Nanobody side chains at the surface of a helix-turn-helix protein

The target was an HTH cro/C1-type domain-containing protein: MYHRIRDLREDKDLNQEQLAKLLNISQTTYSRYESGKLDIPTQSLIKLADFYSTSVDYLLNLTDHQKPYPRN

The starting binder was a nanobody: QVQLQESGGGLVQAGGSLRLSCAASGSLSPGSPLGWYRQAPGKQREFVAISYESVSIIAGSVKGRFTISRDNAKNTVYLQMNSLEPEDTAVYYCNVQVSYGQYWGQGTQVTVSA

Modelled complex:
Amino acid sequence: MYHRIRDLREDKDLNQEQLAKLLNISQTTYSRYESGKLDIPTQSLIKLADFYSTSVDYLLNLTDHQKPYPRN
Amino acid sequence: QVQLQESGGGLVQAGGSLRLSCAASGSLSPGSPLGWYRQAPGKQREFVAISYESVSIIAGSVKGRFTISRDNAKNTVYLQMNSLEPEDTAVYYCNVQVSYGQYWGQGTQVTVSA
């Protein structure tokens, strides 16, 4: 389970249905992404990282550095 | 650095309408998450609406009464508030998410009288 995705959503006072709308998926699918019951597609990870102004590495707990990396 | 300036607040009777504007200046990518939060006296700040790229997200408590729109050429977001209720009385803050965190406007007071 990737707690940072849930934490970032809650910090913005958003619910799962609203994030599902952002990703153009069902709320059930988003819930499964957030709980780790379904792997998150790469495009959804990129969109979440862009929305929260952070990196995919941060979302996946691979770094504690929240600032996004420069992109080409 | 991003600067946010809200306008359009004021006093209105219940059932009335107001339109809030938030102009963003400085270095801001088109489509950055730009939106509105509000804080009533004695309550925590709550989400109202956000515009991100082509998607608009509206809080359930105001869905059907409030709409958000965006003019990317002016870096401006608008909150159209219809059918206002006294419970909508709050300071409304513009917000944007960027790499180093969030920027907030100074807030604009909306007061809805019975």

Residues are numbered sequentially along each chain, without an antibody numbering scheme. The site was mostly helical. The binder's CDR2 loop lay against target Gln18, Lys21, Leu22, Lys47 and Phe51, while its framework residues Tyr37 and Phe47 met target Lys12, Asp13 and Leu14. CDR1 touched target Phe51, and CDR3 reached toward target Pro68.

All structures and binding effects here were computed, and none is an experimental finding. Each step changed binder residues in the working design, the best so far, and was compared with it.

Step 1 changed Tyr52 to Gly and Tyr100 to Val. The complex was predicted to be far looser, with no reliable pose. Binder Tyr52 had rested on target Leu22, Lys47 and Phe51, and Tyr100 on target Lys67. Losing either ring could have been responsible.

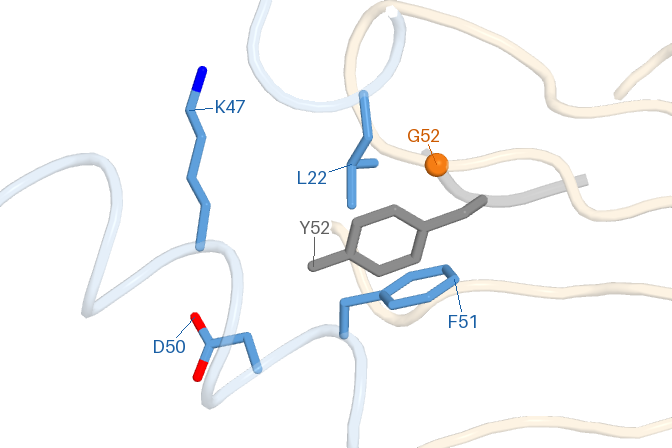
Binder Tyr52 to Gly near target Leu22, Lys47, Asp50 and Phe51, with the old side chain in gray, the new residue in orange and the target in blue. In every panel, a dashed line is a polar contact in that particular model; a bond that most other predictions lack is treated as absent in the text.

With Tyr52 to Phe, Ser56 to Asp and Gln102 to Asp, the binder in step 2 was predicted to hold the target more firmly. Phe52 kept the ring against target Leu22 and Phe51 and met Asp50 in place of Lys47. Asp56 retained a backbone hydrogen bond to target Lys21, Asp102 made no lasting contact, and Ile57 gained target Leu22. Added negative charge may have suited the site's lysines, although binder Glu53 now sat near the like-charged target Asp50. All three changes were kept.

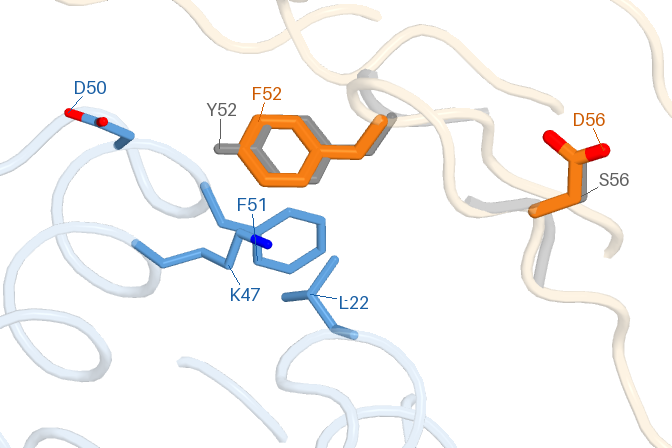
Tyr52 to Phe and Ser56 to Asp, with target Leu22, Lys47, Asp50 and Phe51.

Provided Pro33 was changed to Arg, as in step 3, the binder's hold was expected to loosen. Arginine preserved proline's contact with target Phe51 and hydrogen-bonded to its backbone, but brought positive charge near target Lys12. Binder Tyr37 lost its hold on that lysine and Ile57 left target Leu22, which may have outweighed the gains. The change was dropped.

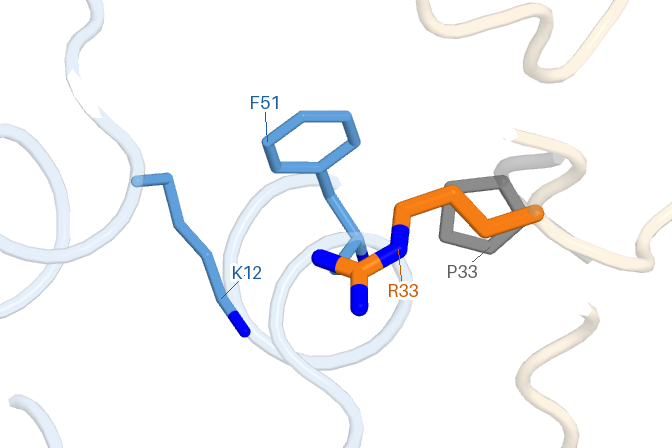
Pro33 to Arg, with target Lys12 and Phe51.

Step 4 changed Glu53 to Gln, Ser54 to Gly and Gln97 to Gly, and the model indicated essentially unaltered binding. Gln53 removed the like-charge pairing with target Asp50, and position 54 stayed out of steady contact. Gln97 had hydrogen-bonded to target Lys12 and Ser53, whereas glycine bonded only to Lys12, through backbone. Gains and losses may have cancelled, and the working design stood.

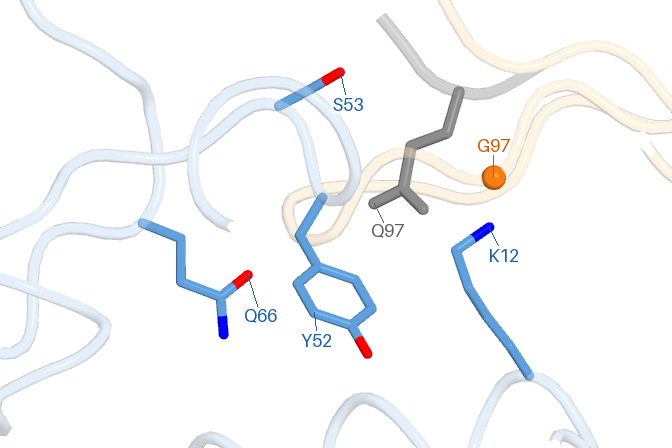
Gln97 to Gly, with target Lys12, Tyr52, Ser53 and Gln66.

Once Pro33 to Leu, Ile50 to Val and Gln97 to Leu were in the sequence, in step 5, predicted affinity was much lower and the pose uncertain. Pro33 and Ile50 had both touched target Phe51. Valine shortens that reach, and leucine lacks Gln97's polar amide, but the effects could not be separated.

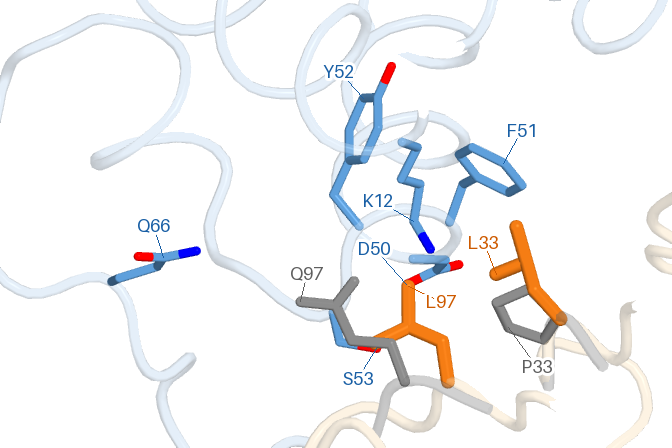
Gln97 to Leu and Pro33 to Leu, overlaid on the earlier pose, with target Lys12, Asp50, Phe51, Tyr52 and Ser53.

In step 6, Pro33 to Lys, Ile57 to Val and Ser99 to Asn placed the binder far below the working design in predicted binding, without a dependable pose. Ile57 had leaned on target Gln18 and Leu22, Pro33 on Phe51, and Ser99 on Pro68. A smaller residue at 57 may have left a gap, though any of the three could have mattered.

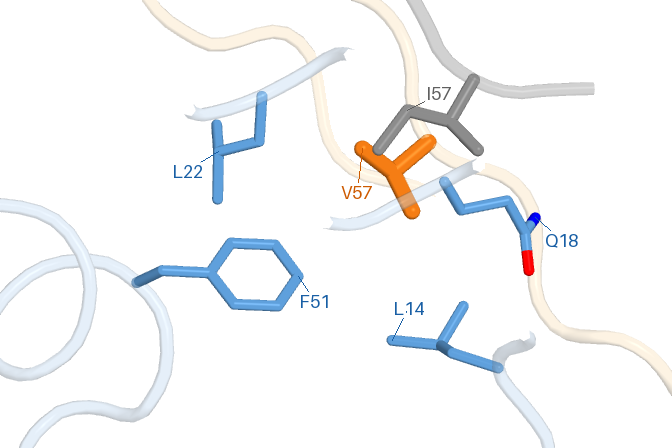
Ile57 to Val, with target Leu14, Gln18, Leu22 and Phe51.

The complex bearing Glu53 to Tyr, Ile57 to Thr and Ala59 to Tyr, in step 7, was modelled as much looser and had no settled arrangement. Threonine put a hydroxyl where isoleucine had met target Leu22, and tyrosine added bulk where alanine had only grazed target Gln18. Poorer packing or crowding was plausible.

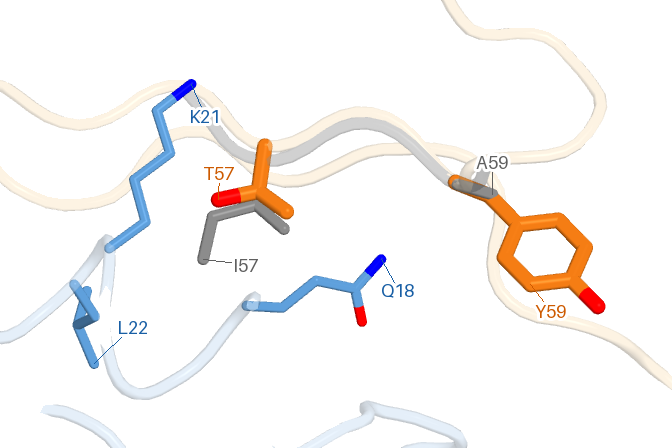
Ile57 to Thr and Ala59 to Tyr, overlaid on the earlier pose, with target Gln18, Lys21 and Leu22.

With Asp56 to Ser and Ile58 to Asn, in step 8, the binder was predicted to hold less firmly. Both positions kept their backbone hydrogen bonds, to target Lys21 and Gln18 respectively, so the contacts did not explain the decline.

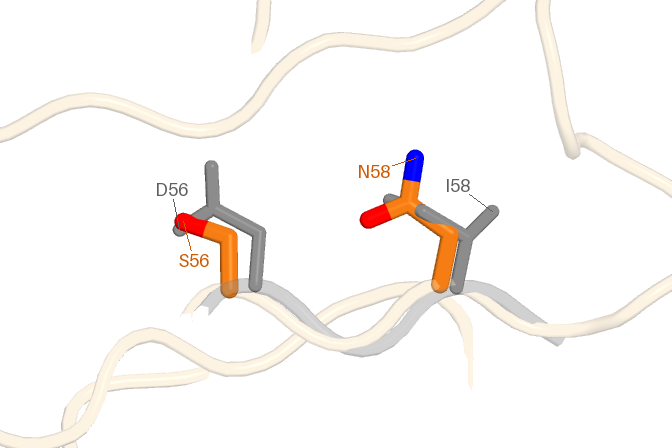
Asp56 to Ser and Ile58 to Asn, with no target residue near enough to draw.

Step 9 changed only Glu53 to Asn, and the hold was expected to loosen greatly, with no trustworthy pose. Removing a charge near target Asp50 could hardly explain this, since neutral glutamine had been tolerated in step 4. The contacts offered no answer.

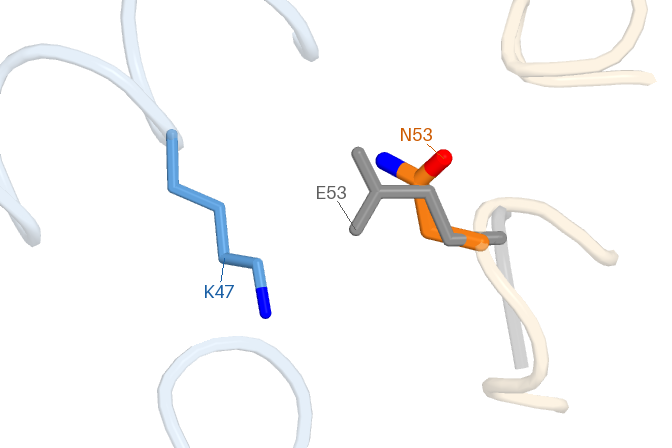
Glu53 to Asn, overlaid on the earlier pose, with target Lys47.

For Glu53 to Gln and Ile57 to Leu, in step 10, the model indicated improved binding. Gln53 only brushed target Lys47 and Asp50, without glutamate's like charge. Leu57 kept target Gln18 and exchanged Leu22 for Lys21 and Phe51. Reduced repulsion, a better nonpolar fit or both may have helped, and the pair was carried forward.

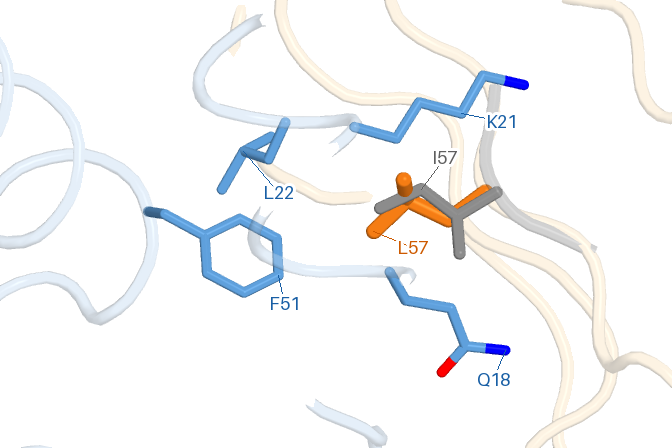
Ile57 to Leu, with target Gln18, Lys21, Leu22 and Phe51.

Once Phe52 was changed to Val, in step 11, computed affinity fell sharply and the binder could not be placed reliably. The ring had spanned target Leu22, Lys47, Asp50 and Phe51. Valine is also hydrophobic, so this lone change suggested that size and shape mattered.

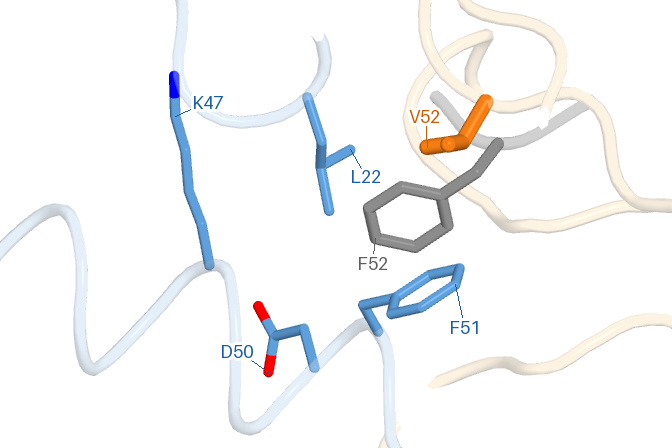
Phe52 to Val, with target Leu22, Lys47, Asp50 and Phe51.

In step 12, Ile50 to Lys and Ala59 to Leu put predicted binding far below the working design's, leaving the pose unresolved. Lysine brought a charge to a nonpolar contact with target Phe51, probably at some cost, while leucine enlarged the residue beside target Gln18.

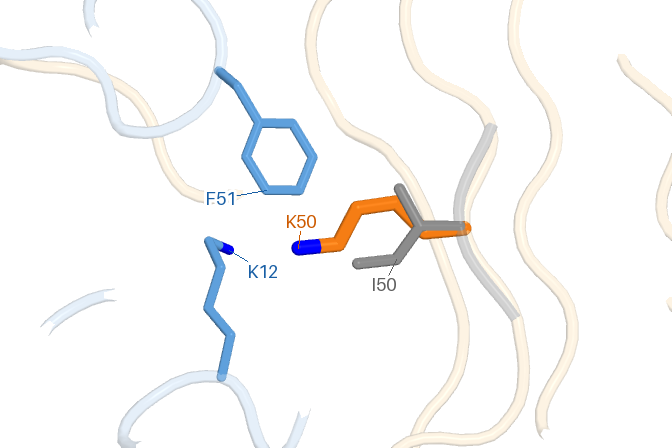
Ile50 to Lys, overlaid on the earlier pose, with target Lys12 and Phe51.

Step 13 returned to Pro33 to Arg, and the complex was predicted to be tighter. Arginine again lay near target Lys12 and bonded to the Phe51 backbone, but also hydrogen-bonded to target Ser53, and binder Tyr37 kept its contacts. Binder Ile50 gained target Leu14, Gln97 traded target Lys12 for the Asp50 backbone, and Ile58 lost its bond to target Gln18. Only Gln53 and Leu57 distinguished this binder from that of step 3, so arginine's value apparently depended on that background. It was kept.

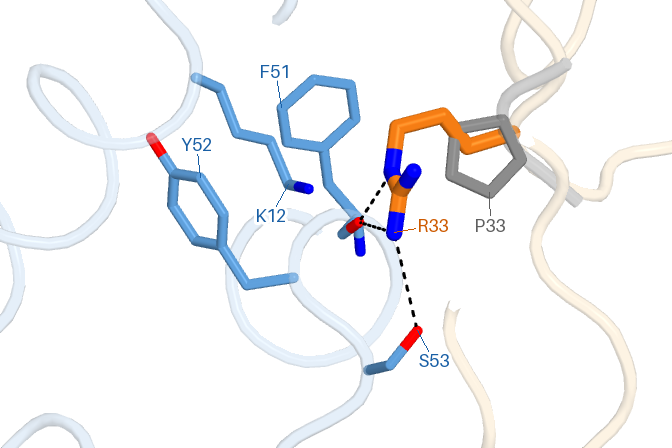
Pro33 to Arg, with target Lys12, Phe51, Tyr52 and Ser53.

With Arg33 to Phe, Leu57 to His and Tyr100 to Gln, in step 14, the binder was predicted to hold far less firmly, in no clear pose. Phenylalanine could not supply arginine's hydrogen bonds. More polar residues also replaced Leu57 against target Gln18 and Lys21, and Tyr100 against target Pro68 and Pro70. Each was a possible cause.

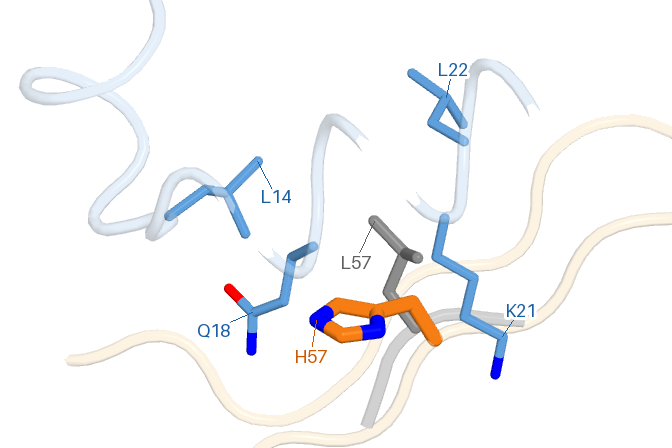
Leu57 to His, overlaid on the earlier pose, with target Leu14, Gln18, Lys21 and Leu22.

Given Phe52 to Trp and Leu57 to Pro, in step 15, the hold was expected to loosen greatly, and no convincing pose emerged. Tryptophan may have been too large for the space by target Leu22 and Phe51, or proline may have bent CDR2 away from target Gln18 and Lys21.

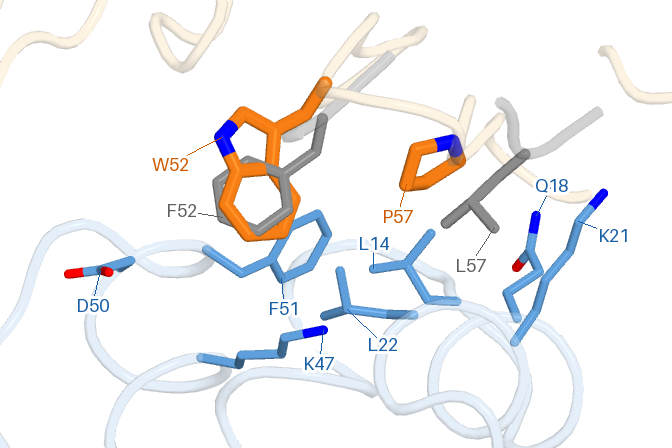
Phe52 to Trp and Leu57 to Pro, with target Gln18, Lys21, Leu22, Asp50 and Phe51.

For Asp56 to Ser, Leu57 to Asp and Tyr100 to Met, in step 16, the model indicated severely impaired binding and an uncertain placement. Aspartate lacked leucine's nonpolar surface, and methionine lacked the ring that had met target Pro68 and Pro70. Both losses may have contributed, as may Ser56 beside target Lys21.

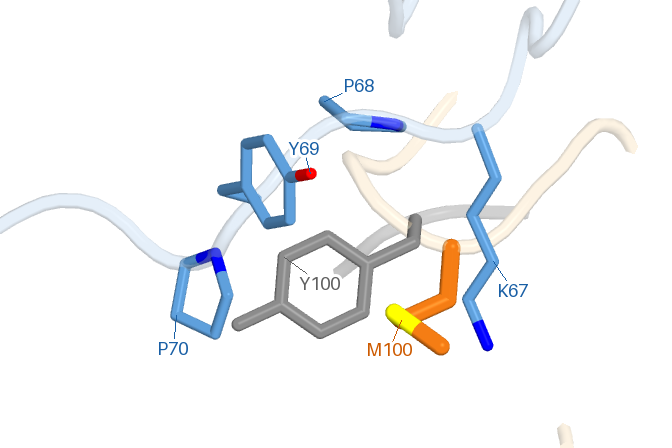
Tyr100 to Met, overlaid on the earlier pose, with target Lys67, Pro68, Tyr69 and Pro70.

Once Gly31 to Asn, Val98 to Ala and Ser99 to Leu were present, in step 17, predicted affinity was higher. None of the old residues had made steady contact, nor did Asn31, while Ala98 and Leu99 only skimmed target Ser53 and Pro68. Binder Arg33 gained packing on target Lys12 and lost its bond to Ser53. These contacts explained little, and the loops may have settled differently. All three changes were kept.

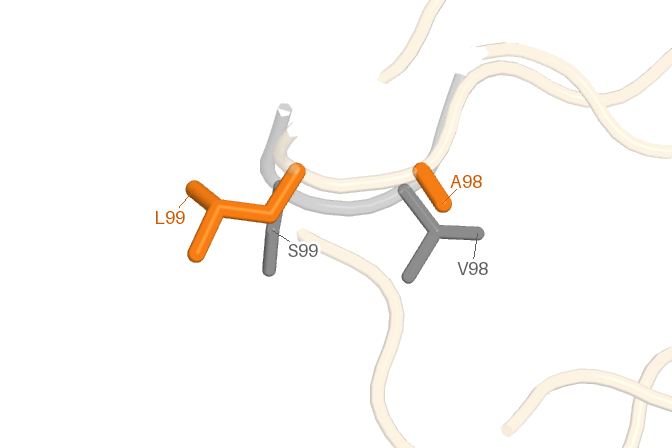
Val98 to Ala and Ser99 to Leu, with no target residue near enough to draw.

Step 17 gave the best design overall, predicted to bind far better than the start through a confidently modelled interface: QVQLQESGGGLVQAGGSLRLSCAASGSLSPNSRLGWYRQAPGKQREFVAISFQSVDLIAGSVKGRFTISRDNAKNTVYLQMNSLEPEDTAVYYCNVQALYGDYWGQGTQVTVSA

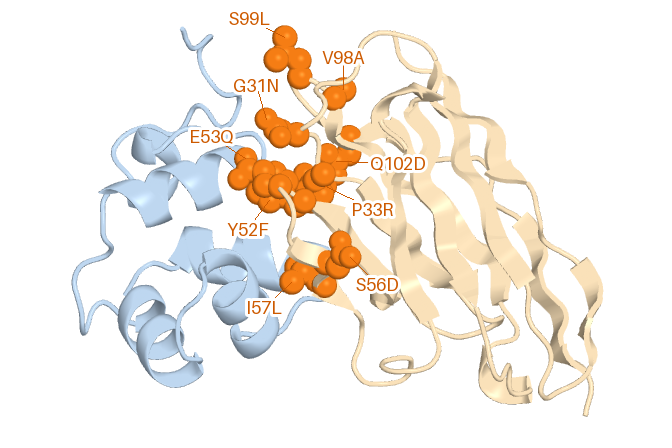
The final complex, with the target in pale blue, the binder in pale orange and side chains differing from the start as orange spheres.

The predictions favored nonpolar cover for target Leu14, Leu22 and Phi51's neighbourhood, supplied by binder Ile50, Val55 and an aromatic ring at 52, with Leu57 against target Gln18 and Lys21. Around this, binder Arg33 and Gln97 hydrogen-bonded to the target's Asp50 to Ser53 stretch, Asp56 made a backbone bond to target Lys21, and Tyr100 rested on target Pro68. Framework Tyr37 and Phe47, never varied, held target Lys12 and Asp13, and binder Asp102 formed a salt bridge with Lys12.

The predictions also favored Gln at binder position 53, and Arg33 only with Gln53 and Leu57 in place. The clearest things to avoid were Val52 and Asn53, each strongly unfavorable alone in the model. Smaller or polar residues at 50 and 57, bulk at 59 and replacement of Tyr100 also accompanied large predicted losses, but always alongside other changes, so those warnings were less certain.